The target is an EVE domain-containing protein.

Target sequence: MAYWFLRSEPEVYGWDHLVKDKVTEWDGIRNYTARNFLKDMQVGDRAILYHSNTEKACAGVMEITRTWQPDGEKGDWASVQVKPVAPLEHHVTLAEMKAEPRLAKIEVLRQSRLSVTPVRDDEWKVLMEMAKG

Starting nanobody, numbered sequentially like the target: QVQLVESGGGLVQAGGSLRLSCAASGFTFSDYNMNWFRRAPGKEREFVAAISPSRGSTFYTDSVQGRFTISRDHAKNTVSLQMNSLRPEDTAVYYCAASEDAFYLGPEYWGQGTRVTVSA

Modelled complex:
């Protein structure tokens, strides 16, 4: 099982939209590095949905329900299918993540232009601890 | 050099319609998510509509759903916002914006804006 960090603007598509839809295609990614991460995802992988811009906090846990498929008619782009698993009890903020030494190397903090980044097993455990309150 | 140039703003009576247009240059248009945002007087900029690069998936803020339609023309490198059934609360400066992952990270490029005023 691998862990991922997916960013989205909550006004465009956030946790409440995902819960209402019950399942969605995570598409429209046009960065080659983020595309490569989408191609590495497997069914059963877990991801944090991070609310960017206005909230700047982790909102919930998602699960990958289908591996990548071509996104669009042209180019080598990818999309995956996801569903909501559970909201976080505490929305772990960007500021809290930056202040946590155990997350010093987490890709999401180092790759400000990537909407899809990997999370190491030890980093995921820290994030889940922080999300409890 | 990336440029986004909005046009089509103006004064319109409530219940009327306007069509905004945004001409894009300096990047591969077909690779970008295109957006409209707006900023009403005294308020923060807010999301209005977005359209994905290739299949035309569209997203709208709740207050404009069913009234506004975003579209894109890849041949002309333009994105448009058809605004119908306009209300005074739609009064704002409207901005065109672009991002590789705009739905998820927010836009990298912004236009200068076009003013829309909806009179009662």

All structures and outcomes here were computed rather than measured, and real binding may differ.

Taken together, the binder edits N33K, E100D and G106S appeared to disfavor predicted binding. In the starting design, N33 in CDR1 hydrogen-bonded to the backbone of target G28. In CDR3, E100 grazed target G28 and R30, and the G106 backbone bonded to target E9. The variant could not be placed reliably on the target, and no single edit could be blamed. The start remained the running best.

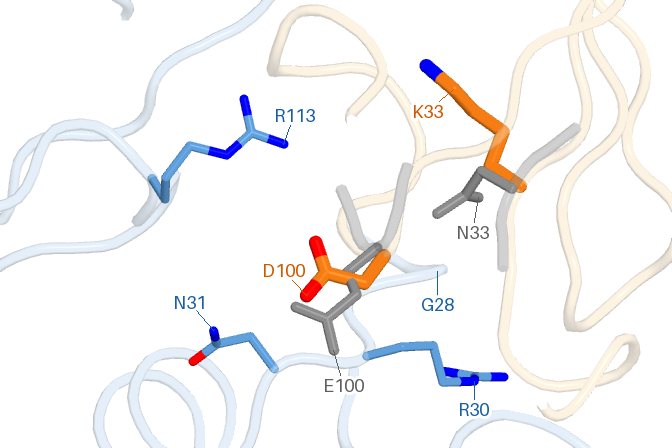
E100D and N33K near target G28, R30, N31 and R113, with old side chains gray, new ones orange and target residues blue. Each close-up shows one of several predicted models, with close polar atoms joined by dashes; some don't hold up in repeat predictions, and the text doesn't count them.

With D101P, modelled binding dropped, and the edit was set aside. Binder D101 had rested against target I29 and S115, hydrogen-bonding to S115 and the backbone of target R30. The variant had no dependable pose, but proline cannot make side-chain hydrogen bonds and restricts the backbone, either of which may have hurt CDR3.

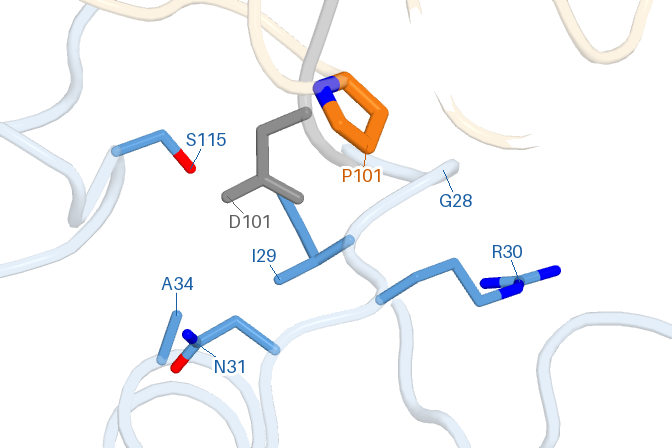
D101P beside target I29, R30 and S115.

The F103Y variant was predicted to bind more tightly and became the running best. Binder F103 had lain against target V12, with a backbone-to-backbone hydrogen bond to target E9. Tyrosine kept that bond, packed among target S8, Y13, W26 and I29, and hydrogen-bonded to the backbone of target D27. The added hydroxyl probably gave the ring a polar anchor, outweighing the loss of the bond from binder G106 to target E9.

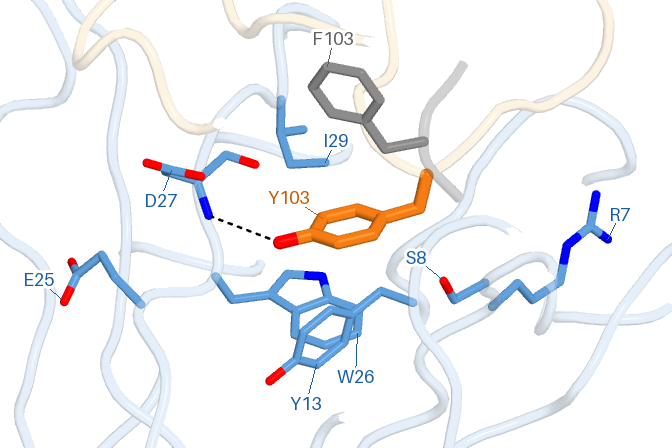
F103Y among target S8, Y13, W26, D27 and I29.

P53A, in CDR2, destabilized the modelled complex and was not kept. Alanine lay against target R30 just as proline had, while binder R55 gained a salt bridge to target D27 and the binder G106 backbone bonded to target R113. These contacts did not explain the decline.

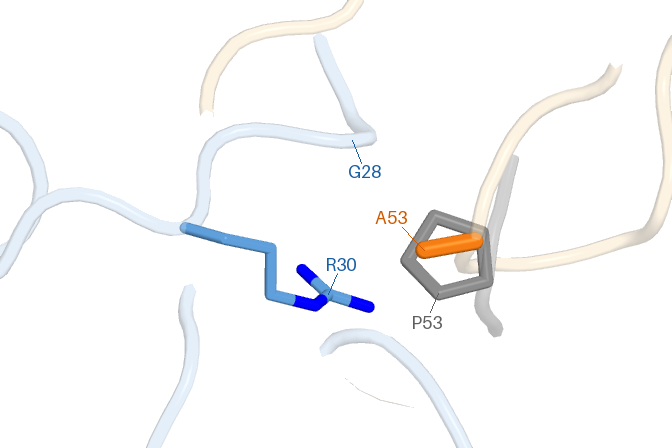
P53A next to target G28 and R30.

For P53A, A102V and Y103K together, the prediction was much better binding, and all three were carried forward. Binder K103 preserved the tyrosine's packing against target S8, Y13 and W26 and its bonds to the E9 and D27 backbones, giving up I29 but adding a salt bridge to D27. Lysine plausibly suited this site because its long hydrocarbon stem can lie along aromatic rings while its charged tip reaches an acid.

Binder V102 held target G28 as alanine had, through packing and a backbone bond, and A53 only brushed target R30. Nearby, binder Y104 gained contact with target S52, and the binder L105 backbone bonded to target E9. This variant alone could not apportion the credit.

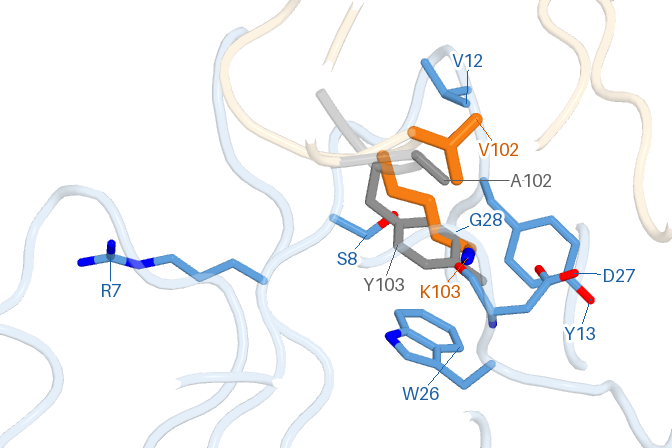
Y103K and A102V with target S8, Y13, W26, D27 and G28.

In combination, E100D, K103F and Y104G appeared to disfavor predicted binding strongly, and none was kept. No reliable pose emerged, but the old contacts suggested why. Phenylalanine could not reproduce the polar bonds from binder K103 to target D27. Glycine removed the Y104 side chain, which had spread across target R7, S52, R113, L114 and S115 and hydrogen-bonded to R7 and the S112 backbone. Binder E100 had held target R30 through its backbone, which aspartate could in principle still do.

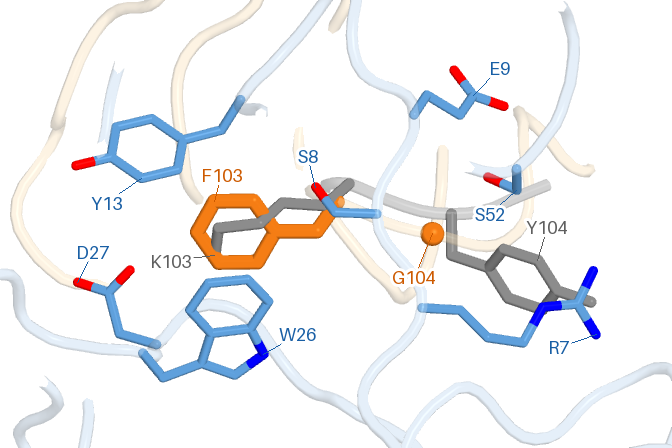
K103F and Y104G near target R7, Y13, W26, D27 and S52.

When A53Y, S54T and L105V were tried, computed binding fell sharply, leaving the running best in place. Binder A53 had only skimmed target R30, S54 had touched and hydrogen-bonded to target D71, and L105 had leaned on target R113 while its backbone bonded to target E9. A bulky ring or branching close to the backbone might have disturbed these loops, but the variant's placement was too uncertain to tell.

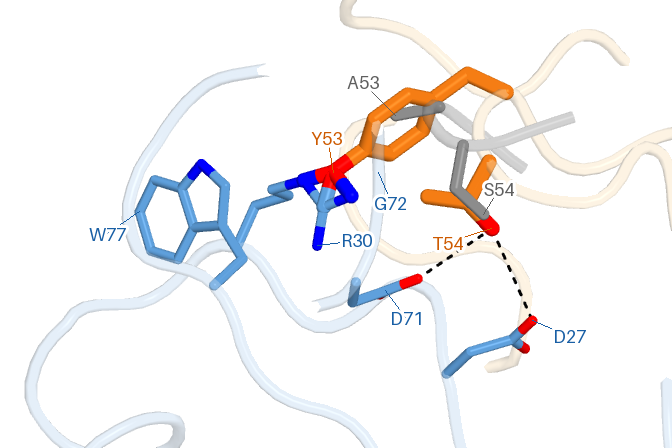
S54T and A53Y near target R30, D71, G72 and W77.

The variant carrying D31Y, A53D and G106K was predicted to be on par with the running best and was not adopted. Binder Y31 packed against target W77, which aspartate had hardly reached. D53 formed a salt bridge with target R30, touched G72 and bonded to the E73 backbone, but also sat near the negative charge of E73. K106 merely grazed target S112 and R113. Meanwhile, binder S54 switched from target D71 to E73, and L105 lost its packing against target R113. Gains and losses may have cancelled.

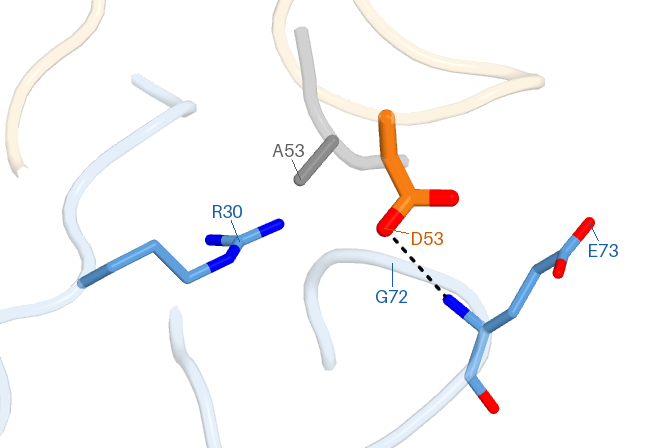
A53D with target R30, G72 and E73.

K103F alone greatly destabilized the predicted complex, so lysine stayed. Phenylalanine retained the packing against target S8, Y13 and W26 and the backbone bond to E9, and even added contact with I29. What it lost were the salt bridge and hydrogen bond to target D27. Because this variant isolated position 103, it suggested that filling the site was not enough without a polar tip to engage D27.

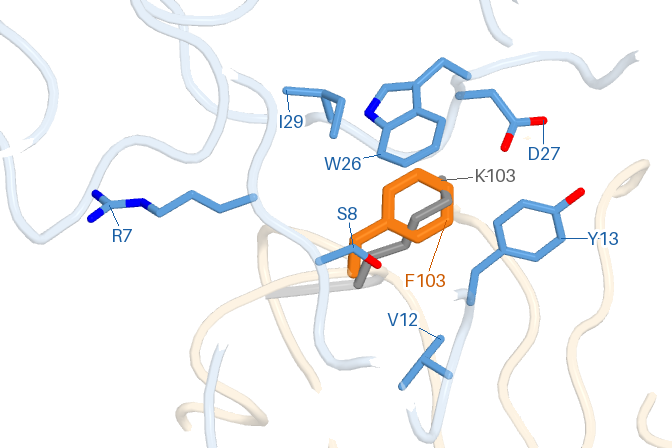
K103F among target S8, Y13, W26, D27 and I29.

For K103L, Y104G and L105S, the expectation was much worse binding, and the edits were dropped. They removed the binder's charge facing target D27, its ring lying between target R7 and S115, and its leucine against target R113. No trustworthy pose remained, possibly because so much of the CDR3 contact surface disappeared at once.

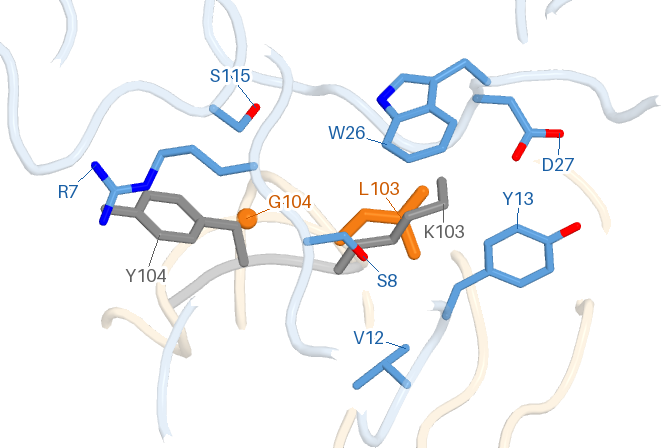
K103L and Y104G near target R7, Y13, W26, D27 and S115.

Taken on its own, S30R in CDR1 appeared to disfavor modelled binding and was not retained. The binder's serine had lightly touched target R30 and K74. Arginine packed against K74 and binder A53 settled onto target R30, but the binder L105 backbone lost its bond to target E9. Placing a positive charge beside basic target residues may have cost more than the packing returned.

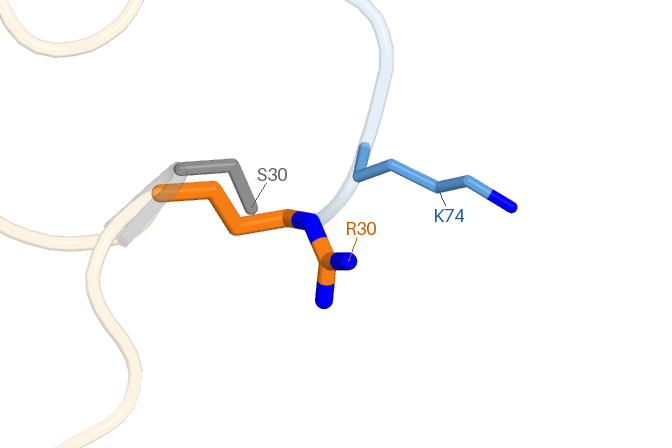
Binder S30R beside target K74.

With the binder edit S52F, predicted binding dropped steeply, and serine was kept. This small CDR2 residue had sat at the edge of contact with target D27 and G28. The variant found no convincing pose, perhaps because there was no room for a phenyl ring. Light contact does not always mean there is space to fill.

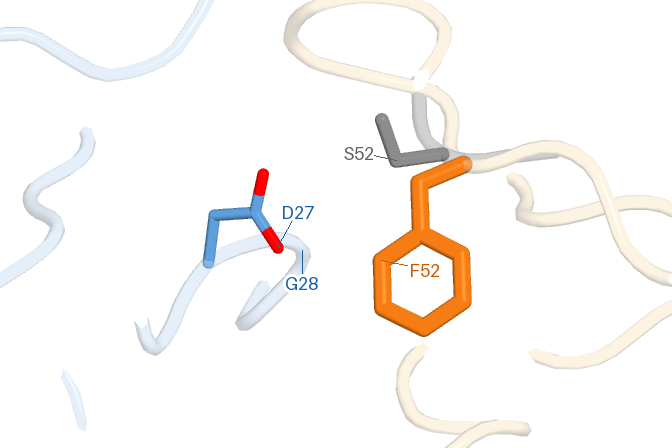
Binder S52F next to target D27 and G28.

The S54G variant was expected to bind more tightly than the running best and replaced it. Binder S54 had packed against and hydrogen-bonded to target D71, whereas glycine only skirted target R30, D71 and G72. The gains appeared next door, where binder R55 packed against target E25 and D27 and bonded to D71 through its backbone. Glycine's flexibility probably let CDR2 settle into a better position.

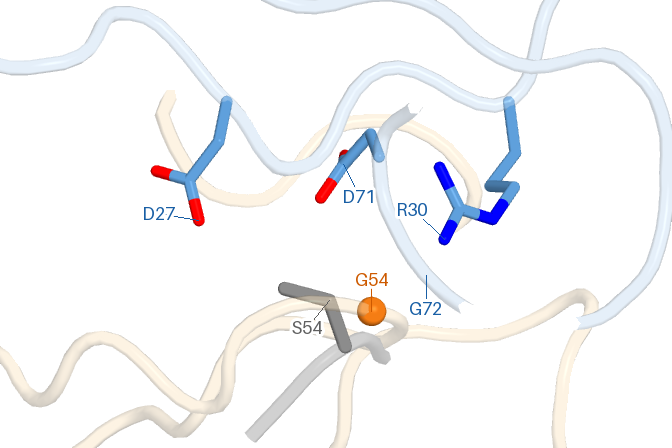
S54G near target D27, R30, D71 and G72.

Together, S52N, R55K and E108Q destabilized the computed complex and were discarded. Binder S52 by now hydrogen-bonded to target D27, and asparagine kept that bond while adding packing there and a bond to target D71. Binder K103 also regained its salt bridge to D27, which was absent in the running best. However, K55 lost arginine's packing against target E25 and D27 and its backbone bond to D71, while Q108 gave up a faint contact with target R113. The losses at position 55 seemed the likeliest cause, though no variant isolated them.

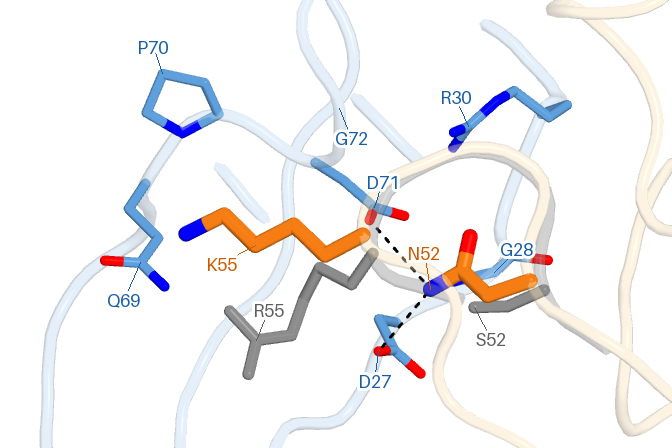
R55K and S52N with target D27, Q69, P70, D71 and G72.

For D101S, K103M and Y104G, the prediction was worse binding, and the running best stood. Binder S101 preserved the hydrogen bond to target S115. M103 packed much as lysine had but could not donate a hydrogen bond to the backbone of target D27. G104 replaced the tyrosine's broad contacts with a backbone bond to target S52. The losses at 103 and 104 plausibly outweighed gains such as a salt bridge from binder R55 to target D27.

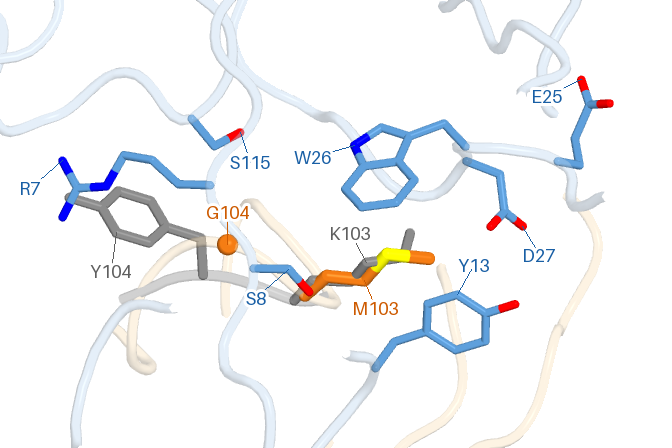
K103M and Y104G near target R7, Y13, W26, D27 and S115.

By itself, E100D appeared neutral for predicted binding, and glutamate was retained. The shorter acid kept the backbone-to-backbone bond with target R30 and added packing there, while binder K103 recovered its salt bridge to target D27. A contact made through the backbone probably depended little on side-chain length.

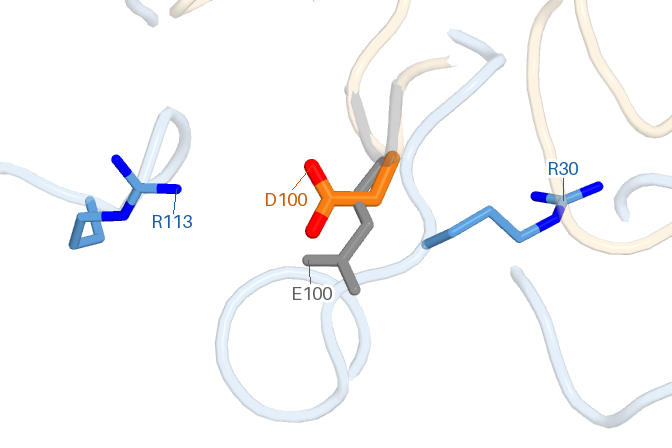
E100D with target R30 and R113.

When F59K was tried, modelled binding fell a long way, so the edit was left out. Binder F59 in CDR2 had covered target V12 and Y13, but lysine reached only Y13. Binder S52 also lost its bond to target D27, and R55 exchanged its D27 packing and its bond to target D71 for a salt bridge with D27. A flexible, charged side chain was probably a poor substitute for a ring on this hydrophobic patch.

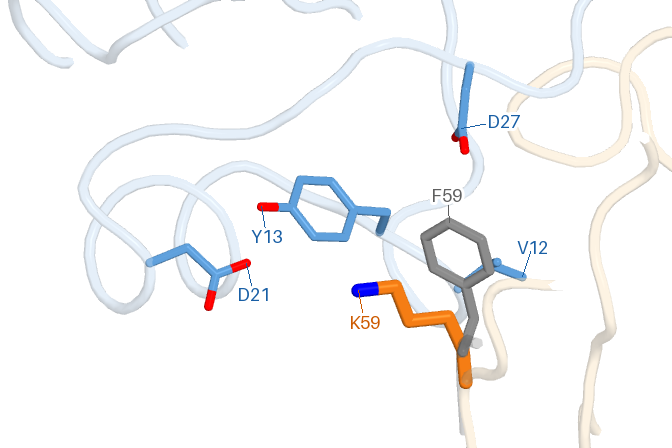
F59K near target V12, Y13, D21 and D27.

The best design overall carried P53A, S54G, A102V and F103K relative to the start. It was predicted to bind far better than the start, with a confidently modelled interface.

Final sequence: QVQLVESGGGLVQAGGSLRLSCAASGFTFSDYNMNWFRRAPGKEREFVAAISAGRGSTFYTDSVQGRFTISRDHAKNTVSLQMNSLRPEDTAVYYCAASEDVKYLGPEYWGQGTRVTVSA

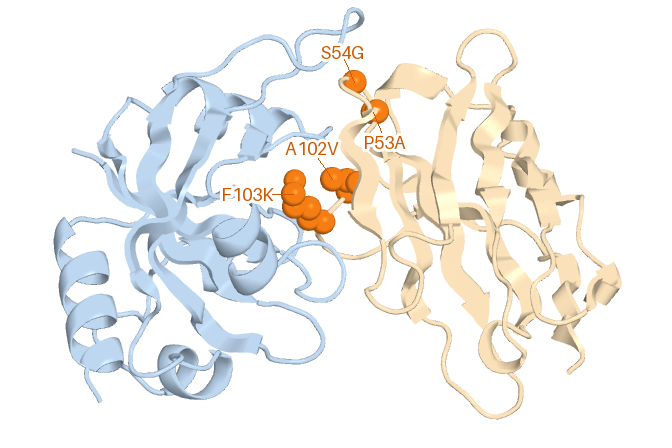
The whole final complex, with the target pale blue, the binder pale orange and side chains that differ from the start as orange spheres.

The predictions favored a binder whose CDR3 backbone hydrogen-bonded to target E9, G28 and R30. The clearest side-chain preference was at binder position 103, for a residue that could pack against target S8, Y13 and W26 while donating a hydrogen bond to the D27 backbone. Tyrosine and lysine each beat phenylalanine, and lysine featured in the best designs, although its salt bridge came and went. Those designs also had a hydrogen-bonding residue at 101 for target S115, valine at 102 against G28, tyrosine at 104 for R7 and the S112 to S115 stretch, and leucine at 105 against R113. Support for these came mostly from combined edits.

In CDR2, the predictions favored a small polar residue at 52, glycine at 54 and, less certainly, arginine at 55 against target E25 and D27. They also favored phenylalanine at 59 over target V12 and Y13, next to where the binder's unedited framework residue F47 covered target E11 and V12. Binder position 100 tolerated either acid. The binder changes they disfavored were proline at 101, a purely hydrophobic residue at 103, probably loss of the ring at 104, a bulky ring at 52, lysine at 59, and arginine at 30 beside target K74.